Nanobody variants against a bacterial helix-hairpin-helix domain-containing protein

The target is a bacterial helix-hairpin-helix domain-containing protein, or possibly one domain of it: MKLSVVAPSDKHLAIRDFQRIPGVGRQIAEDLWALGYRSVEELRGQDPDSMYEKLCDQSHVIIDRCMLYVFRCAVYFASNSRHDPELLKWWRWKDRQKAANE

The starting nanobody (VHH) is: DVQLVESGGGLVQPGGSLRLSCAASGFTFSIYMMGWFRQAPGKEREFIGAISRFGGSKFYAVSVKGRFTISRDNSKNTLYLQMNSLRPEDTAVYYCAAISSFRFREEEFDYWGQGTLVTVSS

Backbone model:
Amino acid sequence: MKLSVVAPSDKHLAIRDFQRIPGVGRQIAEDLWALGYRSVEELRGQDPDSMYEKLCDQSHVIIDRCMLYVFRCAVYFASNSRHDPELLKWWRWKDRQKAANE
Amino acid sequence: DVQLVESGGGLVQPGGSLRLSCAASGFTFSIYMMGWFRQAPGKEREFIGAISRFGGSKFYAVSVKGRFTISRDNSKNTLYLQMNSLRPEDTAVYYCAAISSFRFREEEFDYWGQGTLVTVSS
């Protein structure tokens, strides 16, 4: 069992920090905290697929694949100081070679 | 006004196939996860399957896995259920439902259809 070393007030700050990410509200910010992230900076270079898989493994409910697309956008946001406005739209990060069309 | 309208139900013999459709209107279909449920006479509603907003993930109840296929066409605002190898115990009223949450919780579905009857009998 891994114990958190973050003080209680730090969770509030982390949740607020995560909400700077386009498409990340309170609930998704809580998901990022549950995954072990403590700031937007810690998302730099992370693997969105691994993030989604870990969240699914921790959950007792089905989680929409769109959460993966939100994670892709979040990692892009954290990994760049300047952003293309189109790439801040999380739905633009959907699968490109999926058989089902959009 | 939000509407979910199922169609394609009917009488089919055991081992047969049916394709159900659920036509959606009055809301932005593409931002909802969609699900199929069924209710046999005198029984509780049973989850059948769910599909993510863009069709990237599909989920099935054990009772139908391998026999039923869920799909959606967001350009037509339509959800589908392909039912193969039908059995008498598949007889039920089938409902489509929509949920806006990213988490699929049966008690939190926003909209429900009226249902379409599927009868599997010789």
């Amino acid at each position: 069992m891994k114990l958190s070393v973050v003080a209680p007030s730090d969770k509030h700050l982390a949740i607020r920090d995560f909400q700077r990410i386009p498409g990340v509200g309170r609930q998704i910010a809580e998901d990022l905290w549950a995954l072990g992230y403590r700031s937007v900076e810690e998302l730099r270079g992370q693997d969105p697929d691994s993030m989604y898989e870990k969240l699914c493994d921790q959950s007792h409910v089905i989680i929409d694949r769109c959460m993966l697309y939100v994670f892709r956008c979040a990692v892009y946001f954290a990994s760049n100081s300047r952003h293309d406005p189109e790439l801040l739209k999380w739905w633009r990060w959907k699968d490109r070679q999926k058989a089902a069309n959009e | 006004d939000v509407q979910l309208v199922e169609s394609g139900g009917g009488l089919v013999q055991p081992g047969g196939s049916l394709r159900l459709s659920c036509a959606a209107s009055g809301f932005t279909f593409s931002i909802y996860m969609m699900g199929w449920f069924r209710q046999a006479p005198g029984k509780e509603r049973e989850f059948i399957g769910a599909i993510s907003r863009f069709g990237g993930s599909k989920f099935y109840a054990v009772s139908v896995k391998g026999r039923f296929t869920i799909s959606r066409d967001n350009s037509k605002n339509t959800l589908y259920l392909q039912m193969n190898s039908l059995r008498p115990e598949d007889t039920a009223v089938y409902y489509c439902a929509a949920i806006s949450s990213f988490r699929f919780r049966e008690e939190e579905f926003d909209y429900w259809g009226q249902g379409t009857l599927v009868t599997v009998s010789s």

All structures and binding effects described here are computed, and none has been measured.

The first variant is F102V, in the nanobody's CDR3 (numbering is sequential along each chain). Phe102 lies against the target's Cys66, Met67 and Val70 and forms a backbone-to-backbone hydrogen bond with its Asp64. With valine, the nanobody is predicted to bind worse, and the starting design remains the parent sequence. No reliable pose emerges, probably because valine is too short to cover the hydrophobic patch under the ring.

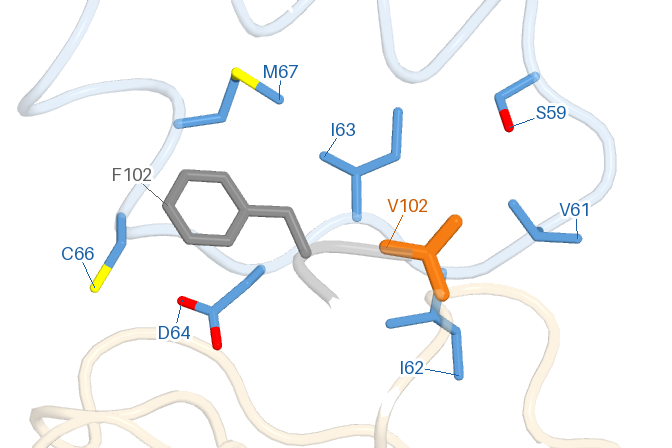
F102V is laid onto the parent's pose near target Asp64, Cys66 and Met67, with the old side chain gray, the new one orange and target residues blue. Dashes in these pictures mark polar contacts in a single prediction; a bond that most other predictions lack is treated as absent in the text.

S57I changes a CDR2 serine that rests against the target's Arg65. This variant is less likely to bind, by the model, and is set aside. Its placement on the target is uncertain, so any explanation is tentative, but a branched hydrocarbon may fit poorly so close to the arginine.

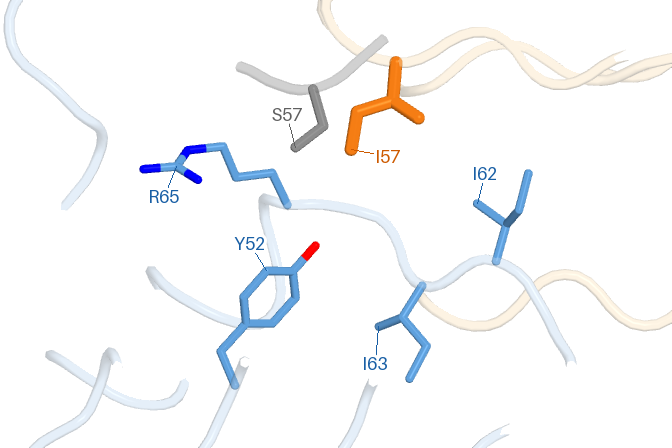
S57I is shown with target Tyr52, Ile62, Ile63 and Arg65.

R103Y replaces a CDR3 arginine that forms a salt bridge with the target's Asp31 and touches its Val61. The variant is predicted to bind far better and becomes the parent sequence. Tyr103 still engages both residues, now reaching Asp31 through a hydrogen bond, and adds contacts with target Gln27, Ile63 and Met67. The likely advantage is that tyrosine suits a mixed surface: its hydroxyl can satisfy the carboxylate while its rigid ring covers the nonpolar side chains nearby.

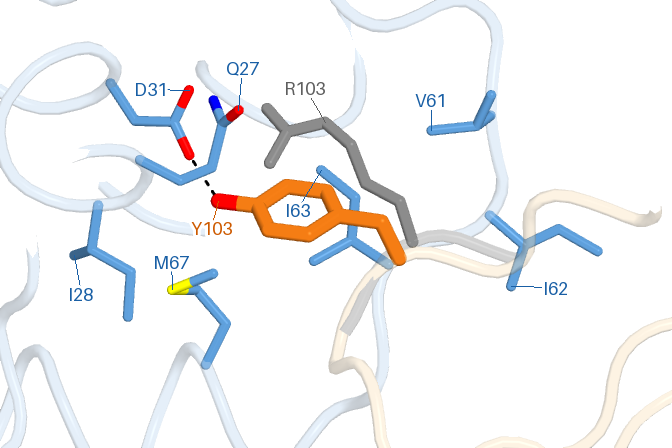
R103Y is shown with target Gln27, Asp31, Val61, Ile63 and Met67.

G56D adds a side chain in CDR2, where glycine only grazes the target's Arg65. The result is superior by the score, so G56D joins R103Y in the parent sequence. Asp56 sits against target Arg65 and Tyr69 and hydrogen bonds to the tyrosine. It also comes near the target's Asp95, but the new contacts appear to outweigh any repulsion between the two negative charges.

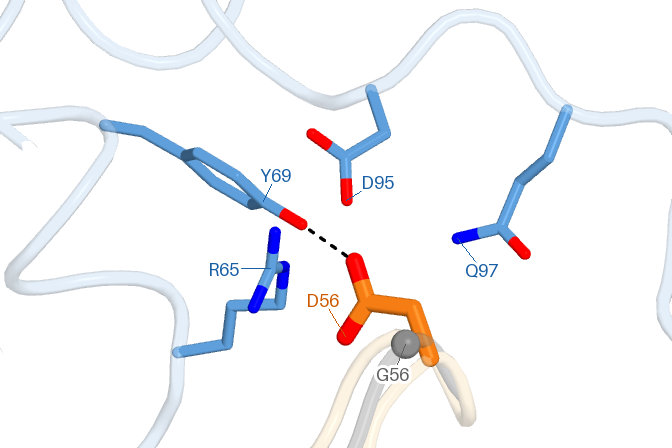
G56D appears beside target Arg65, Tyr69 and Asp95.

F104V shrinks a CDR3 residue that leans on the target's Ile62 and pairs with it through a backbone hydrogen bond. Predicted binding is worse, and phenylalanine stays. Val104 keeps both interactions, and the nanobody's Phe102 even picks up contact with target Asp64, so the contacts alone do not explain the decline. Valine may simply bury less of the isoleucine than a ring does.

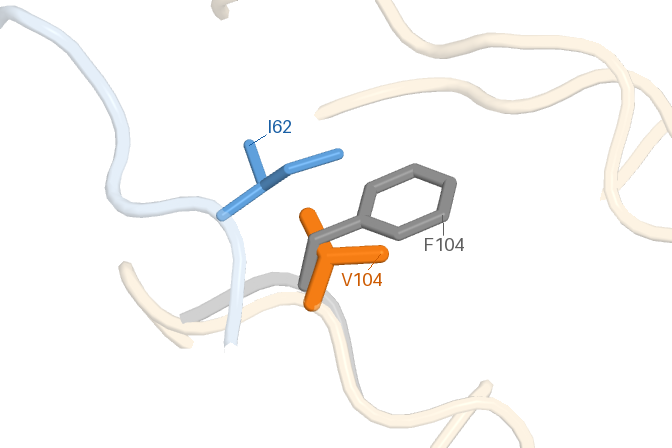
F104V is shown next to target Ile62.

S52G removes a CDR2 side chain that lightly brushes the target's Asp64 and Arg65. By the model, the variant is about as likely to bind as the parent sequence, which is retained. Gly52 has only marginal contact with target Asp64. Nearby, the nanobody's Ser57 gains a hydrogen bond to the backbone of target Arg65, while its Asp56 now lies close to the like-charged target Asp64. These effects may roughly cancel.

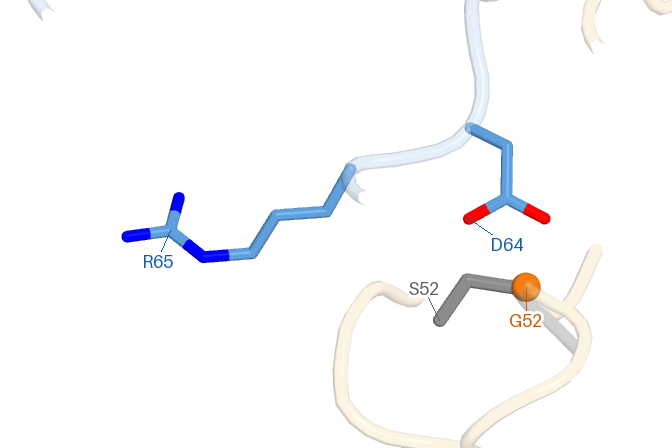
S52G is shown with target Asp64 and Arg65.

F54L alters a CDR2 ring that contacts the target's Cys66, Tyr69 and Lys94. The two versions are about level by the score, and the mutation is not kept. Leu54 holds the same partners and adds target Trp90. Elsewhere, the nanobody's Phe102 gains contact with target Asp64, while its Phe47 loses target Ile62. A sizeable hydrophobic side chain seems sufficient at position 54, aromatic or not.

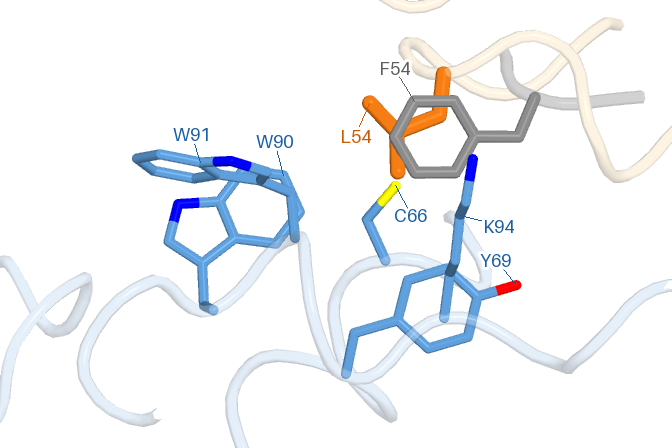
F54L appears among target Cys66, Tyr69, Trp90, Trp91 and Lys94.

F104W enlarges the CDR3 ring that covers the target's Ile62. Predicted binding hardly changes, so the parent sequence stands. Trp104 preserves the packing and the backbone hydrogen bond without finding another partner. Taken with the valine result, this suggests that phenylalanine already supplies all the bulk this contact can use.

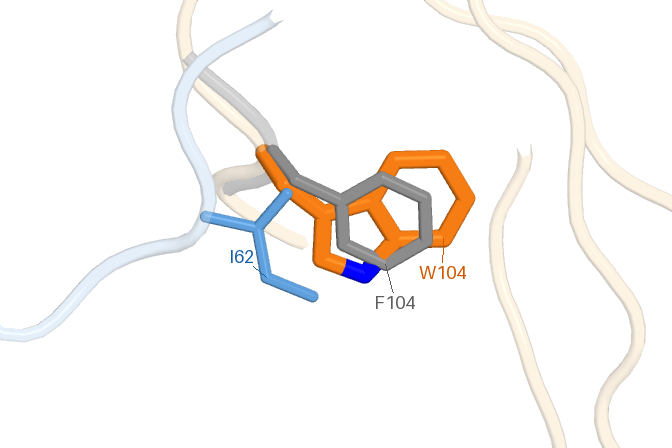
F104W is shown next to target Ile62.

A50F puts a ring in place of a CDR2 alanine that only just reaches the target's Ile62. This variant is far inferior by the score and is dropped. Phe50 does settle against Ile62, but the nanobody's framework residue Phe47 loses its own contact there. The new ring probably crowds a space that its neighbors already fill well.

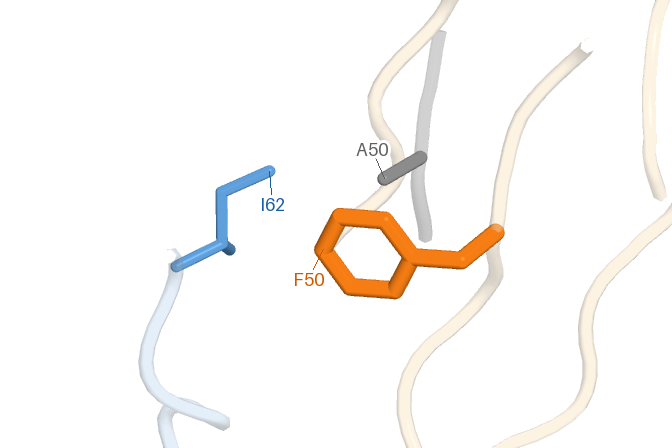
A50F appears beside target Ile62.

D56Y exchanges the CDR2 aspartate that touches the target's Arg65 and hydrogen bonds to its Tyr69. The model makes this nanobody far less likely to bind, so Asp56 stays. There is no dependable pose to inspect. Tyrosine may be too large for the spot, and it gives up a negative charge next to the arginine.

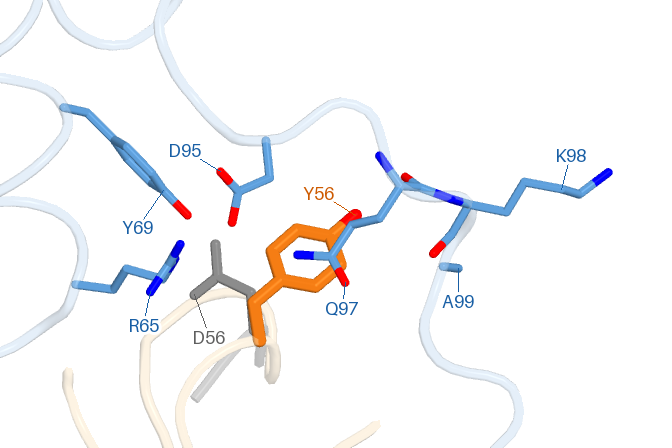
D56Y is laid onto the parent's pose near target Arg65, Tyr69 and Asp95.

S52N/F104G changes two nanobody loops at once. Ser52 skims the target's Asp64 and Arg65, while Phe104 covers its Ile62 and bonds to that residue's backbone. The pair is predicted to bind far worse, and neither mutation is carried forward. The model cannot settle on a complex. Losing the ring is a plausible cause given F104V, particularly as glycine can loosen a loop, but S52N is not tested alone and may contribute.

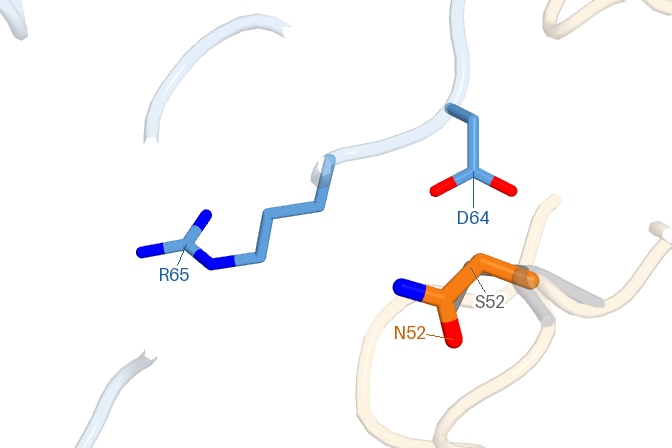
S52N is laid onto the parent's pose beside target Asp64 and Arg65.

S57G/F109L trims the CDR2 serine lying against the target's Arg65 and replaces a CDR3 phenylalanine that has no consistent target contact. Together they make binding more likely, by the model, and both enter the parent sequence. Gly57 now only grazes Arg65, and Leu109 has no steady partner on the target. The gains appear elsewhere: the nanobody's Ser52 hydrogen bonds to target Asp64 and the backbone of Arg65, and its Phe102 also packs against that aspartate. Glycine may let CDR2 seat more closely, which would fit the S57I result, but the credit cannot be assigned to either mutation alone.

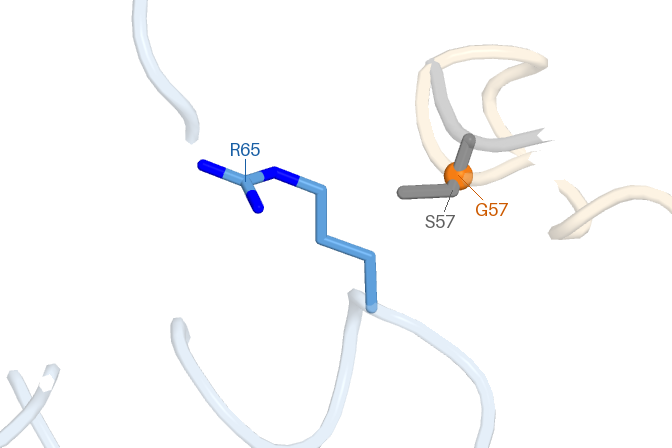
S57G is shown next to target Arg65.

D56R reverses the charge of the nanobody aspartate that contacts the target's Arg65 and Tyr69. By the score it is far inferior, leaving the parent sequence unchanged. No trustworthy pose results. Repulsion from Arg65 is a reasonable guess, although neutral tyrosine also fares badly here, so excess size or loss of the aspartate's hydrogen bond may underlie both results.

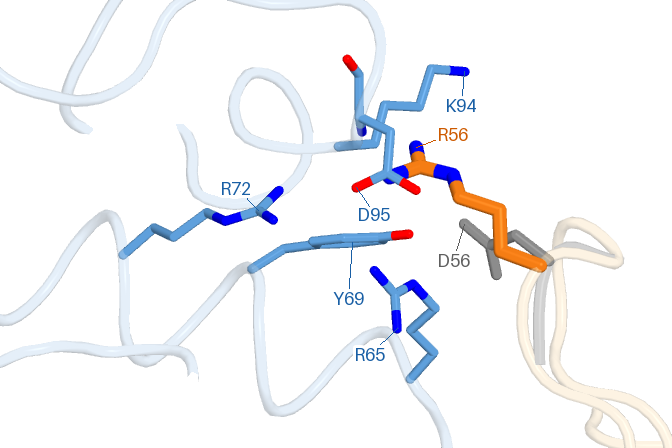
D56R is laid onto the parent's pose near target Arg65, Tyr69, Arg72 and Lys94.

F104W is now made in the parent sequence carrying S57G/F109L, where the nanobody's Phe104 still rests on target Ile62. It is predicted to bind about equally well and is not adopted. Tryptophan again keeps the packing and the backbone hydrogen bond, so the larger ring seems tolerated in both backgrounds.

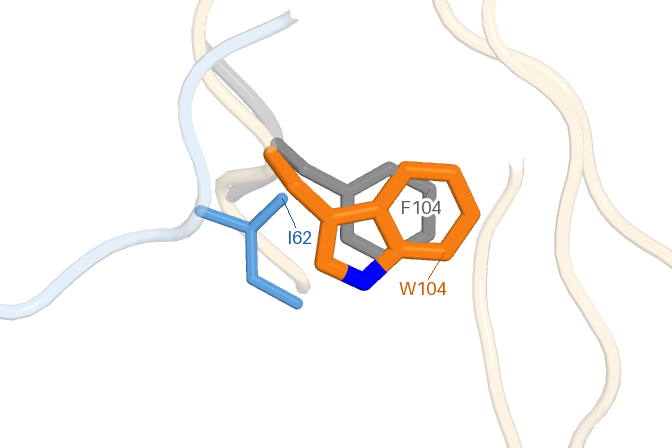
F104W appears beside target Ile62.

I99T makes a CDR3 residue smaller and more polar, at a position with no lasting target contact. The likelihood of binding is much the same, by the model, and isoleucine is retained. Thr99 does not engage the target either, which probably explains the lack of effect.

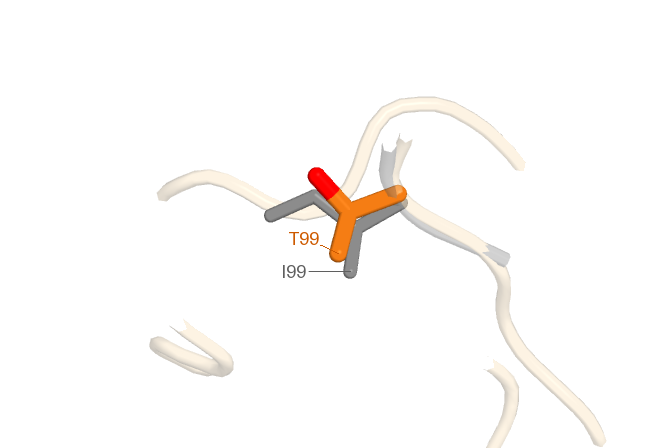
I99T is shown with no target residue close enough to draw.

M33R replaces a CDR1 methionine that lies against the target's Asp64. Predicted binding is far worse, so methionine stays. Although the charges might suggest a salt bridge, the model finds no convincing pose. In the parent sequence the nanobody's Arg53 already pairs with that aspartate, and a second arginine may crowd the site or repel the first.

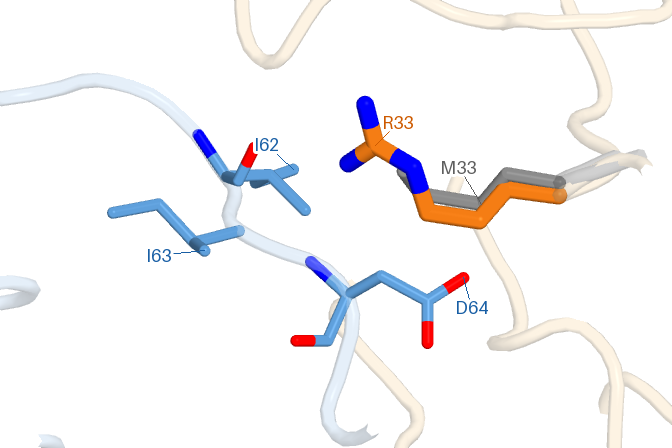
M33R is laid onto the parent's pose near target Ile62, Ile63 and Asp64.

E108N removes a negative charge from CDR3, where Glu108 makes no regular contact with the target. The variant roughly ties with the parent sequence by the score and is not kept. Asn108 likewise finds no steady partner, suggesting that this charge matters little to the interface.

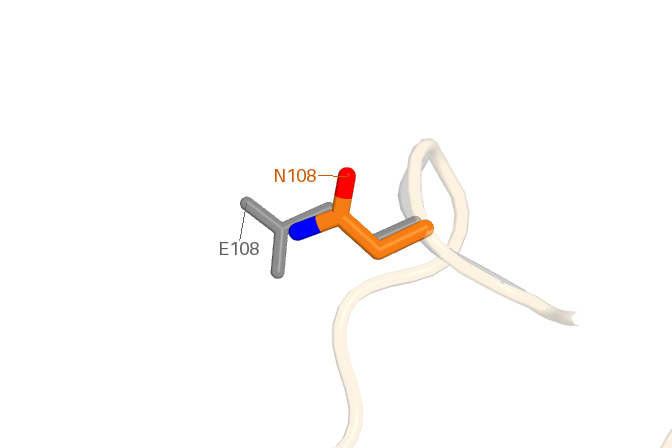
E108N is shown without target residues, as none lies near enough.

The best design overall is G56D/S57G/R103Y/F109L, which has a confidently modelled interface and is predicted to bind far better than the starting nanobody. Its sequence is: DVQLVESGGGLVQPGGSLRLSCAASGFTFSIYMMGWFRQAPGKEREFIGAISRFGDGKFYAVSVKGRFTISRDNSKNTLYLQMNSLRPEDTAVYYCAAISSFYFREEELDYWGQGTLVTVSS

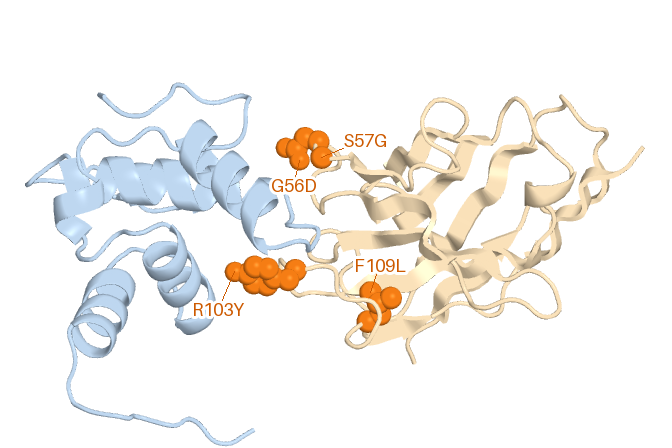
The whole complex shows the target in pale blue and the nanobody in pale orange, with the side chains changed by G56D/S57G/R103Y/F109L as orange spheres.

The predictions favor a binder that grips the target's loop from Ile62 to Asp64 and covers the helical surface beside it. In CDR3, that means backbone hydrogen bonds from positions 102 and 104 and a run of aromatic side chains. Phe102 covers the hydrophobic patch around target Cys66, Met67 and Val70, while Tyr103 combines packing with a hydrogen bond to target Asp31. Either phenylalanine or tryptophan at 104 suits target Ile62, which the nanobody's Phe47 and Phe59 also contact.

In the other loops, the favored arrangement surrounds target Asp64 with the nanobody's Met33, Ser52 and Arg53. Position 54 takes a hydrophobe such as phenylalanine or leucine, and position 56 does best with aspartate facing target Arg65 and Tyr69. A small residue seems preferable at 57, though glycine is supported only together with Leu109. The model disfavors shrinking the rings at 102 and 104, placing bulky side chains at 50, 56 or 57, and introducing arginine at 33 or 56.